# A minibinder for a Kyrpidia sucrose phosphatase-like protein

The target is a sucrose phosphatase-like domain-containing protein from Kyrpidia.

Target sequence: MPGEGFSGRTSLRKWWKSIWATSNSPSSSPEQPRVEMGIVTDLDDTLLGSSECLSAFLRWREGRPQWGLAYATGRYLDSALHVMREAGLPRPEALITDVGSRIFFPVSGFPGGGSGRETAGGEGSPVSGTEWEEDLRWWSRALATWRPVEVVRALKRVPGFSVDAVDGEDPRGPKGRISGRWDGDPGVVARVEQALKEAGLPTRVVVSRGRLDVIPASGGKGAAARYAVARLGWRKVLACGDNGNDRDLLLAGFPAVLVGNADKGMREERWPPRVYIASKPYACGILQGWEHWYGGPNIDGP

Starting binder: MAELLERIRKYAGGALQRLYDAVEESKSLDEHLDRAEEIVNDLMDNYGLSEESAKAVYAYFNSLFIAKNQ

In silico complex, binder last:
Amino acid sequence: MPGEGFSGRTSLRKWWKSIWATSNSPSSSPEQPRVEMGIVTDLDDTLLGSSECLSAFLRWREGRPQWGLAYATGRYLDSALHVMREAGLPRPEALITDVGSRIFFPVSGFPGGGSGRETAGGEGSPVSGTEWEEDLRWWSRALATWRPVEVVRALKRVPGFSVDAVDGEDPRGPKGRISGRWDGDPGVVARVEQALKEAGLPTRVVVSRGRLDVIPASGGKGAAARYAVARLGWRKVLACGDNGNDRDLLLAGFPAVLVGNADKGMREERWPPRVYIASKPYACGILQGWEHWYGGPNIDGP
Amino acid sequence: MAELLERIRKYAGGALQRLYDAVEESKSLDEHLDRAEEIVNDLMDNYGLSEESAKAVYAYFNSLFIAKNQ
């Protein structure tokens, strides 16, 4: 029998078989759960959209360090990071991009402002490419059957639909997401869905405000949020959205808020009781939803 | 994943092709698991790939093999 050579590390095959055969339960870190509750929110037109509401939200959060943040956006990573910097948003505990196809976590031990530690070279540049780590287990699960070349081919055969963002074309651009637009004919969305089904492509179609995203069937903001929440060990969650690409997040099984600036049609839908319809817009609506679900004097008293 | 594979392509150019070759050429899951593990261990040992990233790469290529053989 050939010898093992030297072994000083866990077998990747043994690890993979243990993970692949069983889904991981929400993990509890035995040393230090820091944040046990959190807000999972869309960026554009939910957390962002009113500077006054955002300021109120940030002040509210300063008094509640036990409430973490996760952002769930349709934007790709660099676009999300740009808008976060421009708006002065706090560094979240998780960043979900590309309508849920990718999830990033801050690099362990990396300070939230990139301050202090970054003076080793004497310059103020952030450590590029090391600030965020993609959860590759999620990526492998969400994109296991993703075939973007075939998706684009199917979409290009649909009359009235125009592809305008293609997965993988720009290395810093969208990943796990192909986007397009149409002229508003409601039949076009149905034809897109049928073309993808006929091609045997396991995908999900997400529609909002005249745009359409095609994402992996095993992805989406809701599934990504459930995964991120489980990894973070959050026991209480508020999910926040305004738009059709937030539908599965709002329906993911968390207490949720649809903010008041959502379109009339969306506000008038029959939502399950777990979705609170706020009267206030943007981050003011988020605070309204939080008060509705968690504002009681004794939610988890000892 | 795409950013991680791009780094592997840039810094360990032969390893990425070897991983795709393992998916295409292997005749069984056990053969694929062995070949891919050897390549990913090389990435950790000689190219500085972290154990966490190595696990992700290994899982990704195992999923590609499984999908190819359905």

Every structure and every effect on binding described here is predicted by computation, and none has been measured.

Round 1. R9E reverses a charge on binder helix 1, where Arg9 has no steady target partner, and V40I enlarges a helix 3 side chain resting against target Leu12. Predicted affinity rises, and the variant becomes the parent sequence, the basis for further replacements. Glu9 finds no steady partner either, and Ile40 stays on Leu12. The binder shifts, bringing helix 1 against target Pro148, Val149 and Lys175 and loosening Ala59 from target Trp15. Isoleucine may fit the nonpolar contact better, but the two replacements cannot be judged separately.

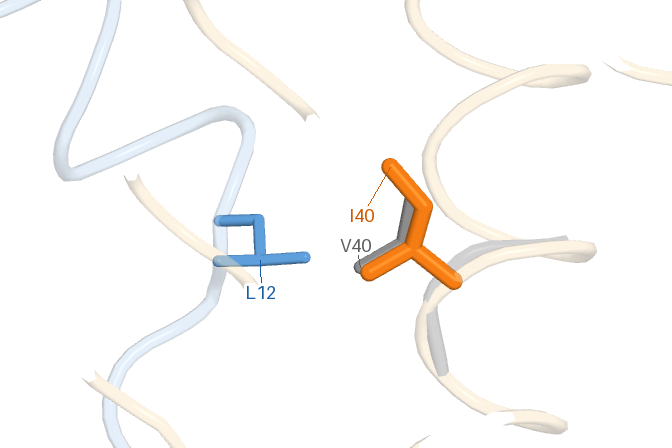
V40I beside target Leu12, with the old binder laid onto the new pose, the old side chain gray, the new one orange and the target blue. Only one of the repeated predictions is pictured each time, with dashes for its possible hydrogen bonds; some don't hold up in repeat predictions, and the text doesn't count them.

Round 2. K55Q replaces a helix 4 lysine that lies against target Trp15. The variant ranks far worse than the parent sequence and is dropped. No reliable bound arrangement emerges, so the reason must be inferred from the old contact. Lysine offers an indole ring both a long aliphatic stem and a positive charge, and the shorter, neutral glutamine may be a poor substitute.

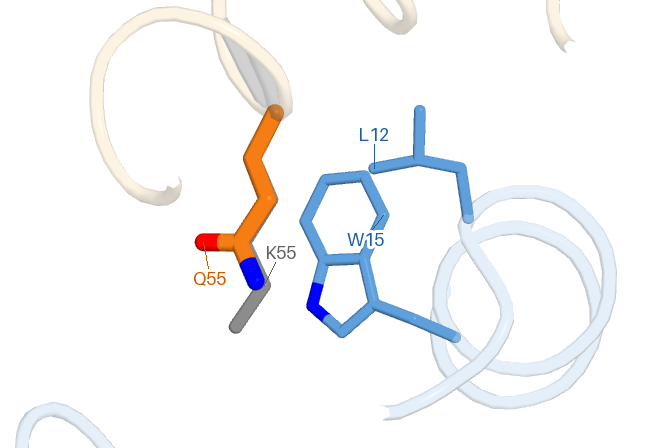
K55Q overlaid on the parent pose, with target Leu12 and Trp15.

Round 3. I40Y puts an aromatic ring where binder Ile40 meets target Leu12, while S63M lengthens a helix 4 residue that sits against target Ser140. Predicted affinity falls sharply, and neither replacement is kept. The binder's placement becomes uncertain. Both new side chains are bulkier, so crowding at either site is plausible.

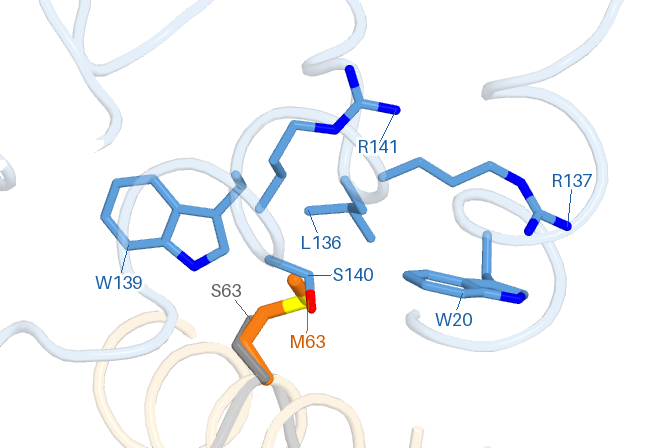
S63M overlaid on the parent pose, near target Trp20, Leu136, Trp139 and Ser140.

Round 4. N62L exchanges the helix 4 asparagine touching target Trp16 for a nonpolar residue of similar size. It underperforms the parent sequence in silico by a wide margin, and Asn62 stays. There is no dependable model of the new contacts. A flat, polar amide may suit this spot better than branched leucine, even though the partner is a tryptophan.

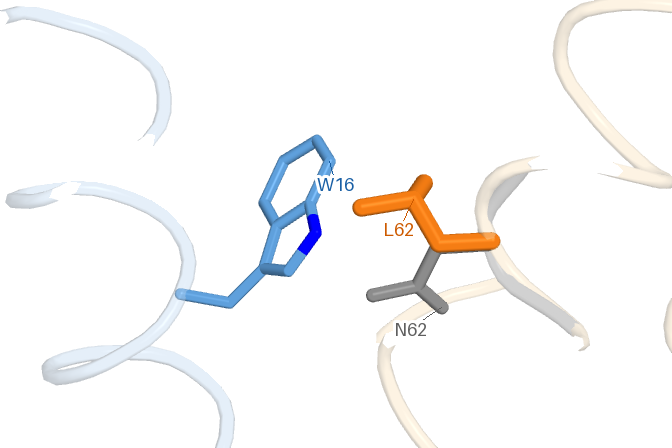
N62L overlaid on the parent pose, next to target Trp16.

Round 5. S63Q changes only the binder serine that contacts target Ser140, keeping the position polar. The variant ranks worse and is set aside. Its binding geometry is unresolved, but the result suggests limited room at position 63, which would also be consistent with the methionine variant.

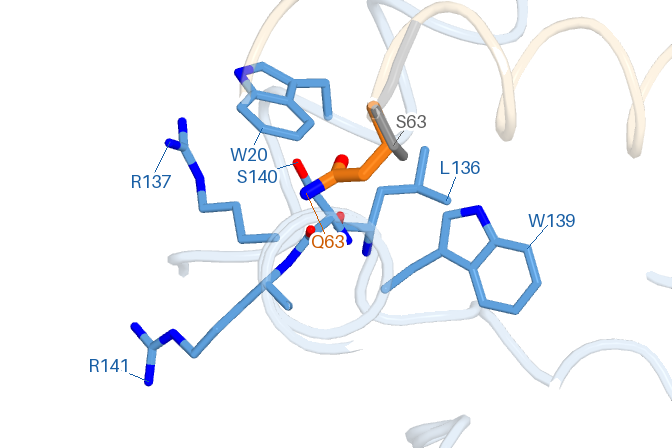
S63Q overlaid on the parent pose, among target Trp20, Leu136, Trp139 and Ser140.

Round 6. E51K and L64A alter two peripheral residues of helix 4: Glu51 grazes target Arg9 and Thr10, and Leu64 brushes target Leu143, Ala144 and Trp146. Predicted affinity falls, leaving the parent sequence unchanged. The complex cannot be modelled with confidence, and such faint contacts explain little. Lysine might be repelled by target Arg9, or alanine might remove packing that supports the binder's own fold.

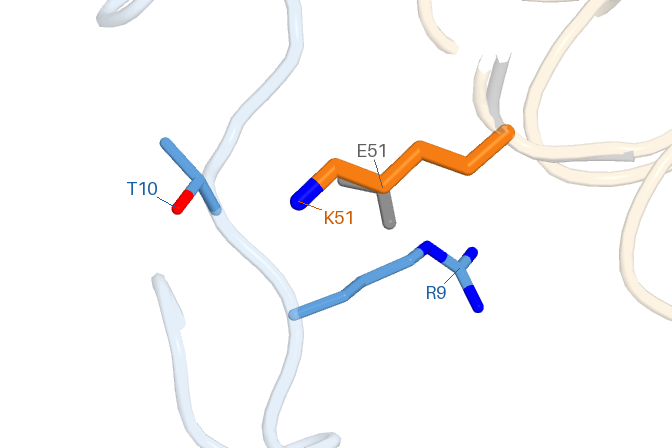
E51K overlaid on the parent pose, with target Arg9 and Thr10.

Round 7. L33G removes the helix 3 side chain that nestles against target Arg13 and Trp16. The result is a large drop in predicted affinity, and Leu33 is retained. The variant has no well-defined position on the target. Glycine probably costs twice here, since it leaves a gap in the interface and tends to destabilize a helix.

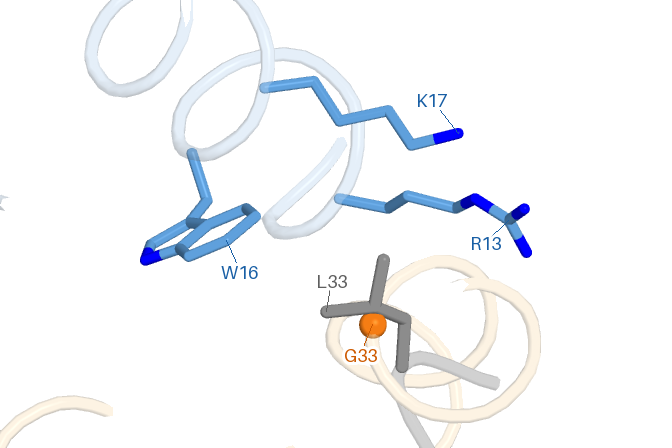
L33G overlaid on the parent pose, facing target Arg13, Trp16 and Lys17.

Round 8. A2E places a carboxylate near the start of helix 1, where Ala2 touches target Pro148 and Val152. This design ranks far below the parent sequence and is discarded. Its contacts cannot be assigned reliably. A nonpolar niche that accepts a methyl group probably has neither the room nor the water that glutamate needs.

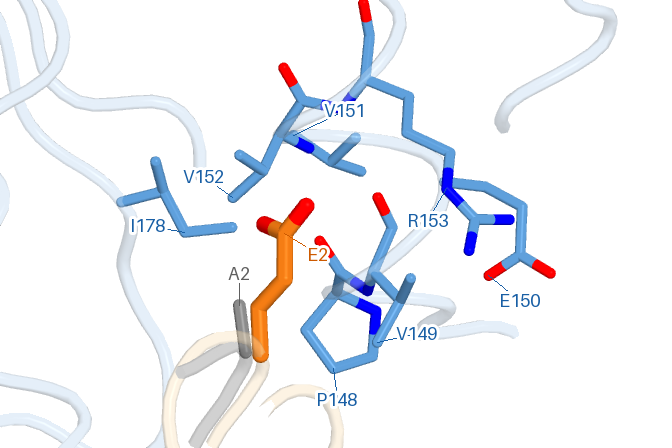
A2E overlaid on the parent pose, near target Pro148, Val149, Val152 and Ile178.

Round 9. E3D shortens the neighbouring binder glutamate, which rests on target Gly168 and hydrogen-bonds to its backbone. The variant outperforms the parent sequence in silico and takes its place. Asp3 keeps the packing but loses the hydrogen bond, while binder Met1 gains contact with target Trp139. That bond appears dispensable, and the shorter side chain may let the end of the helix settle more comfortably.

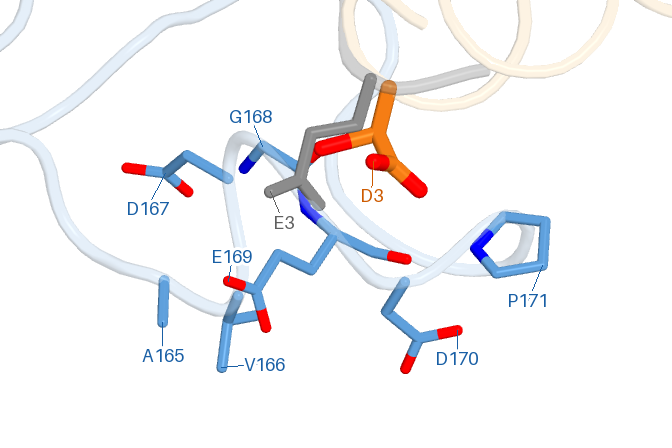
E3D beside the target segment from Ala165 to Pro171, including Gly168.

Round 10. N41D changes a helix 3 asparagine that hydrogen-bonds to target Arg9, and L64D changes the binder leucine that skims target Leu143, Ala144, Trp146 and Arg147. Predicted affinity falls steeply, so both are rejected. No trustworthy bound structure is obtained. Aspartate is a weak helix former and is costly to place near nonpolar groups, but either replacement could be responsible. Both variants lacking Leu64 rank worse, although neither isolates it.

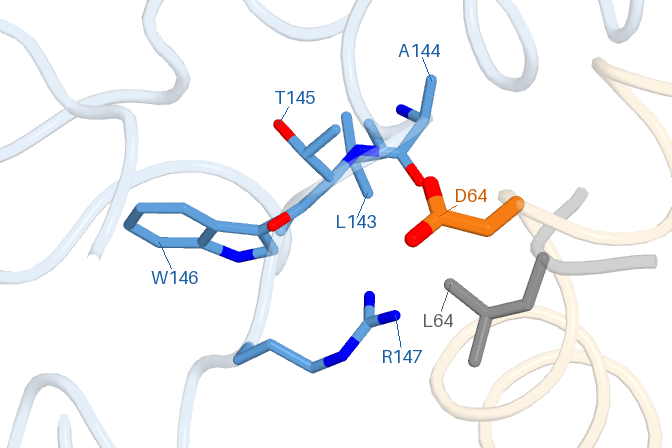
L64D overlaid on the parent pose, alongside target Leu143 to Arg147.

Round 11. A59L enlarges a helix 4 alanine that only just reaches target Trp15, Trp16, Leu136 and Trp139. The design ranks better, and Leu59 joins the parent sequence. It now packs against Leu136 and Trp139, apparently filling hydrophobic space that alanine left open. Elsewhere, binder Tyr20, Glu52 and Tyr58 pick up target Arg147, Pro171 and Trp15, respectively, while binder Met1 lets go of target Trp139, Pro148 and Pro174.

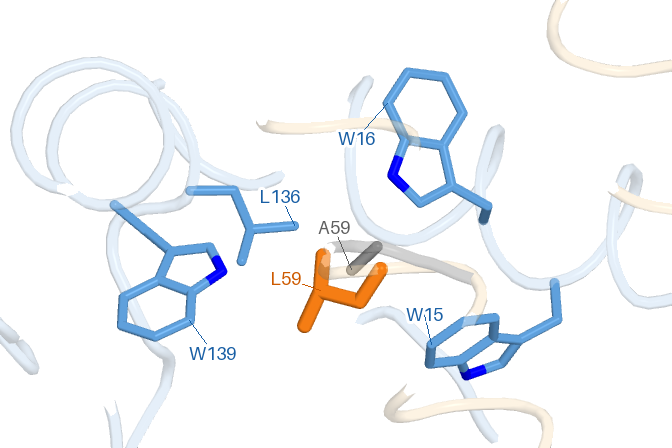
A59L among target Trp15, Trp16, Leu136 and Trp139.

Round 12. L5F acts on a helix 1 leucine lying against target Pro148 and Val149, and D30E on a helix 3 aspartate that forms salt bridges with target Arg13 and Lys17. Predicted affinity is essentially unchanged, and the parent sequence stands. Both new residues keep the old partners. Binder Glu6 gains contact with target Val149, and binder Ser63 loses a hydrogen bond to target Trp139. Both sites seem to tolerate a larger residue of similar chemistry, though opposing effects could be cancelling.

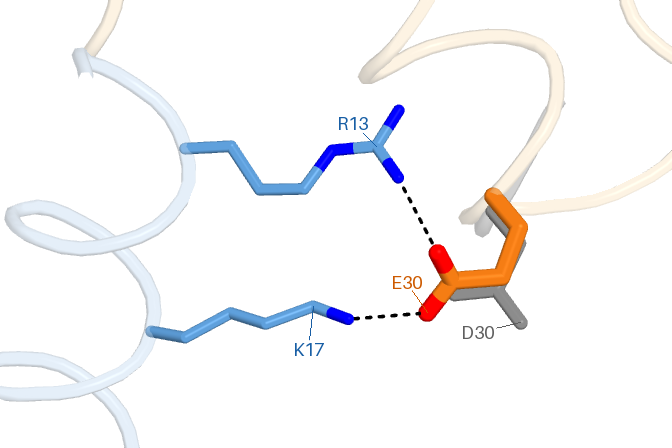
D30E with target Arg13 and Lys17.

Round 13. D3F replaces the binder aspartate on target Gly168, while S63A removes the hydroxyl from the binder serine that touches target Ser140 and hydrogen-bonds to Trp139. Predicted affinity rises, and both are carried forward. Phe3 spreads across target Val152, Ala165 and Gly168, and Ala63 fits against Trp139 and Ser140. Binder Glu52 gains a salt bridge to target Arg172. Leu59 reaches target Trp15 and trades its packing on Trp139 for a backbone hydrogen bond. Wider nonpolar coverage at position 3 and a compact residue at 63 may both help, but their shares are unknown.

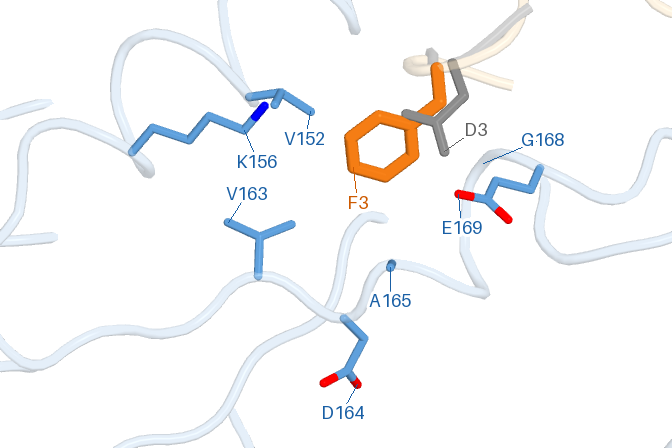
D3F near target Val152, Ala165 and Gly168.

Round 14. E6Q neutralizes a helix 1 glutamate that leans on target Val149. It ranks about level with the parent sequence and is not adopted. Gln6 makes only glancing contact with target Val149, Val152 and Lys156, and binder Ala54 loses its packing on target Leu12. The charge at position 6 seems to matter little.

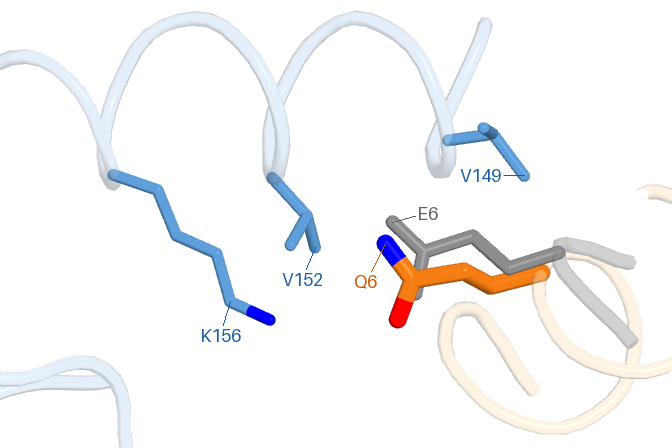
E6Q with target Val149, Val152 and Lys156.

Round 15. F3V shrinks the binder residue covering target Val152, Ala165 and Gly168. L59I moves the branch point of the binder leucine that contacts target Trp15 and Leu136 and makes a backbone hydrogen bond to Trp139. The pair greatly underperforms in silico and is not kept. Val3 touches only Gly168 and Glu169, while Ile59 packs against Trp15, Leu136 and Trp139 without the hydrogen bond. Binder Ala63 gains target Leu143, but Leu5, Glu52 and Ala54 lose packing on target Pro148, Arg172 and Leu12, respectively. Valine's short reach, isoleucine's different shape or both may loosen the fit.

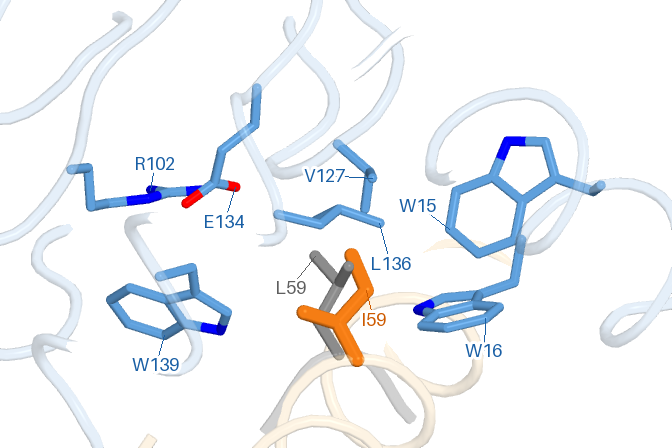
L59I surrounded by target Trp15, Trp16, Leu136 and Trp139.

The best design is the one from round 13, which ranks far better than the start and has a confidently predicted interface. It carries E3F (by way of aspartate), R9E, V40I, A59L and S63A.

Final binder: MAFLLERIEKYAGGALQRLYDAVEESKSLDEHLDRAEEIINDLMDNYGLSEESAKAVYLYFNALFIAKNQ

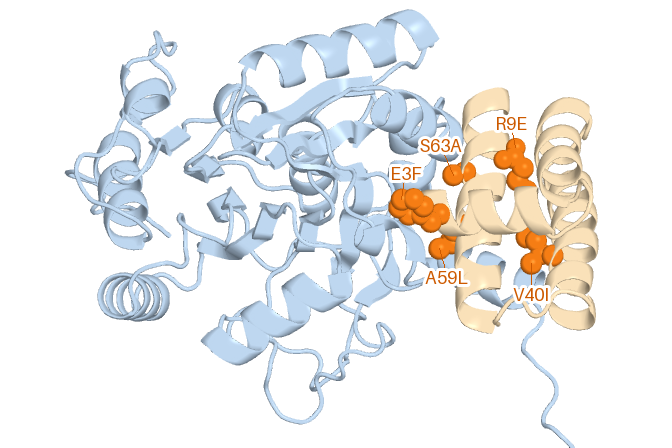
The final complex, with the target pale blue, the binder pale orange and the side chains that differ from the start as orange spheres.

The predictions favor a binder that covers the target helix bearing Leu12, Arg13, Trp15 and Trp16. Binder Leu33, Ile40 and Tyr58 supply nonpolar packing there, while Lys55 and Asn62 are strongly preferred to glutamine and leucine against the tryptophans. Acidic residues border this patch: binder Asp30, Asp34 and Asp45 form salt bridges with the target's Arg9, Arg13 and Lys17 group, and Glu37 hydrogen-bonds to target Ser11 and the adjoining backbone. Of these acids only Asp30 is varied, and glutamate appears acceptable.

On the adjoining surface, the predictions favor leucine at binder position 59 beside target Leu136 and Trp139, and a small residue at 63 against target Ser140. Helix 1 does best with alanine at 2 near target Pro148 and, on evidence from paired replacements, phenylalanine at 3 reaching target Val152 and Ala165. Positions 5 and 6 seem more forgiving. The changes to avoid are a large charged residue at 2, a long side chain at 63 and loss of the side chain at 33. Less certainly, the predictions also argue against tyrosine at 40, giving up Leu64, and combining beta-branched residues at 3 and 59.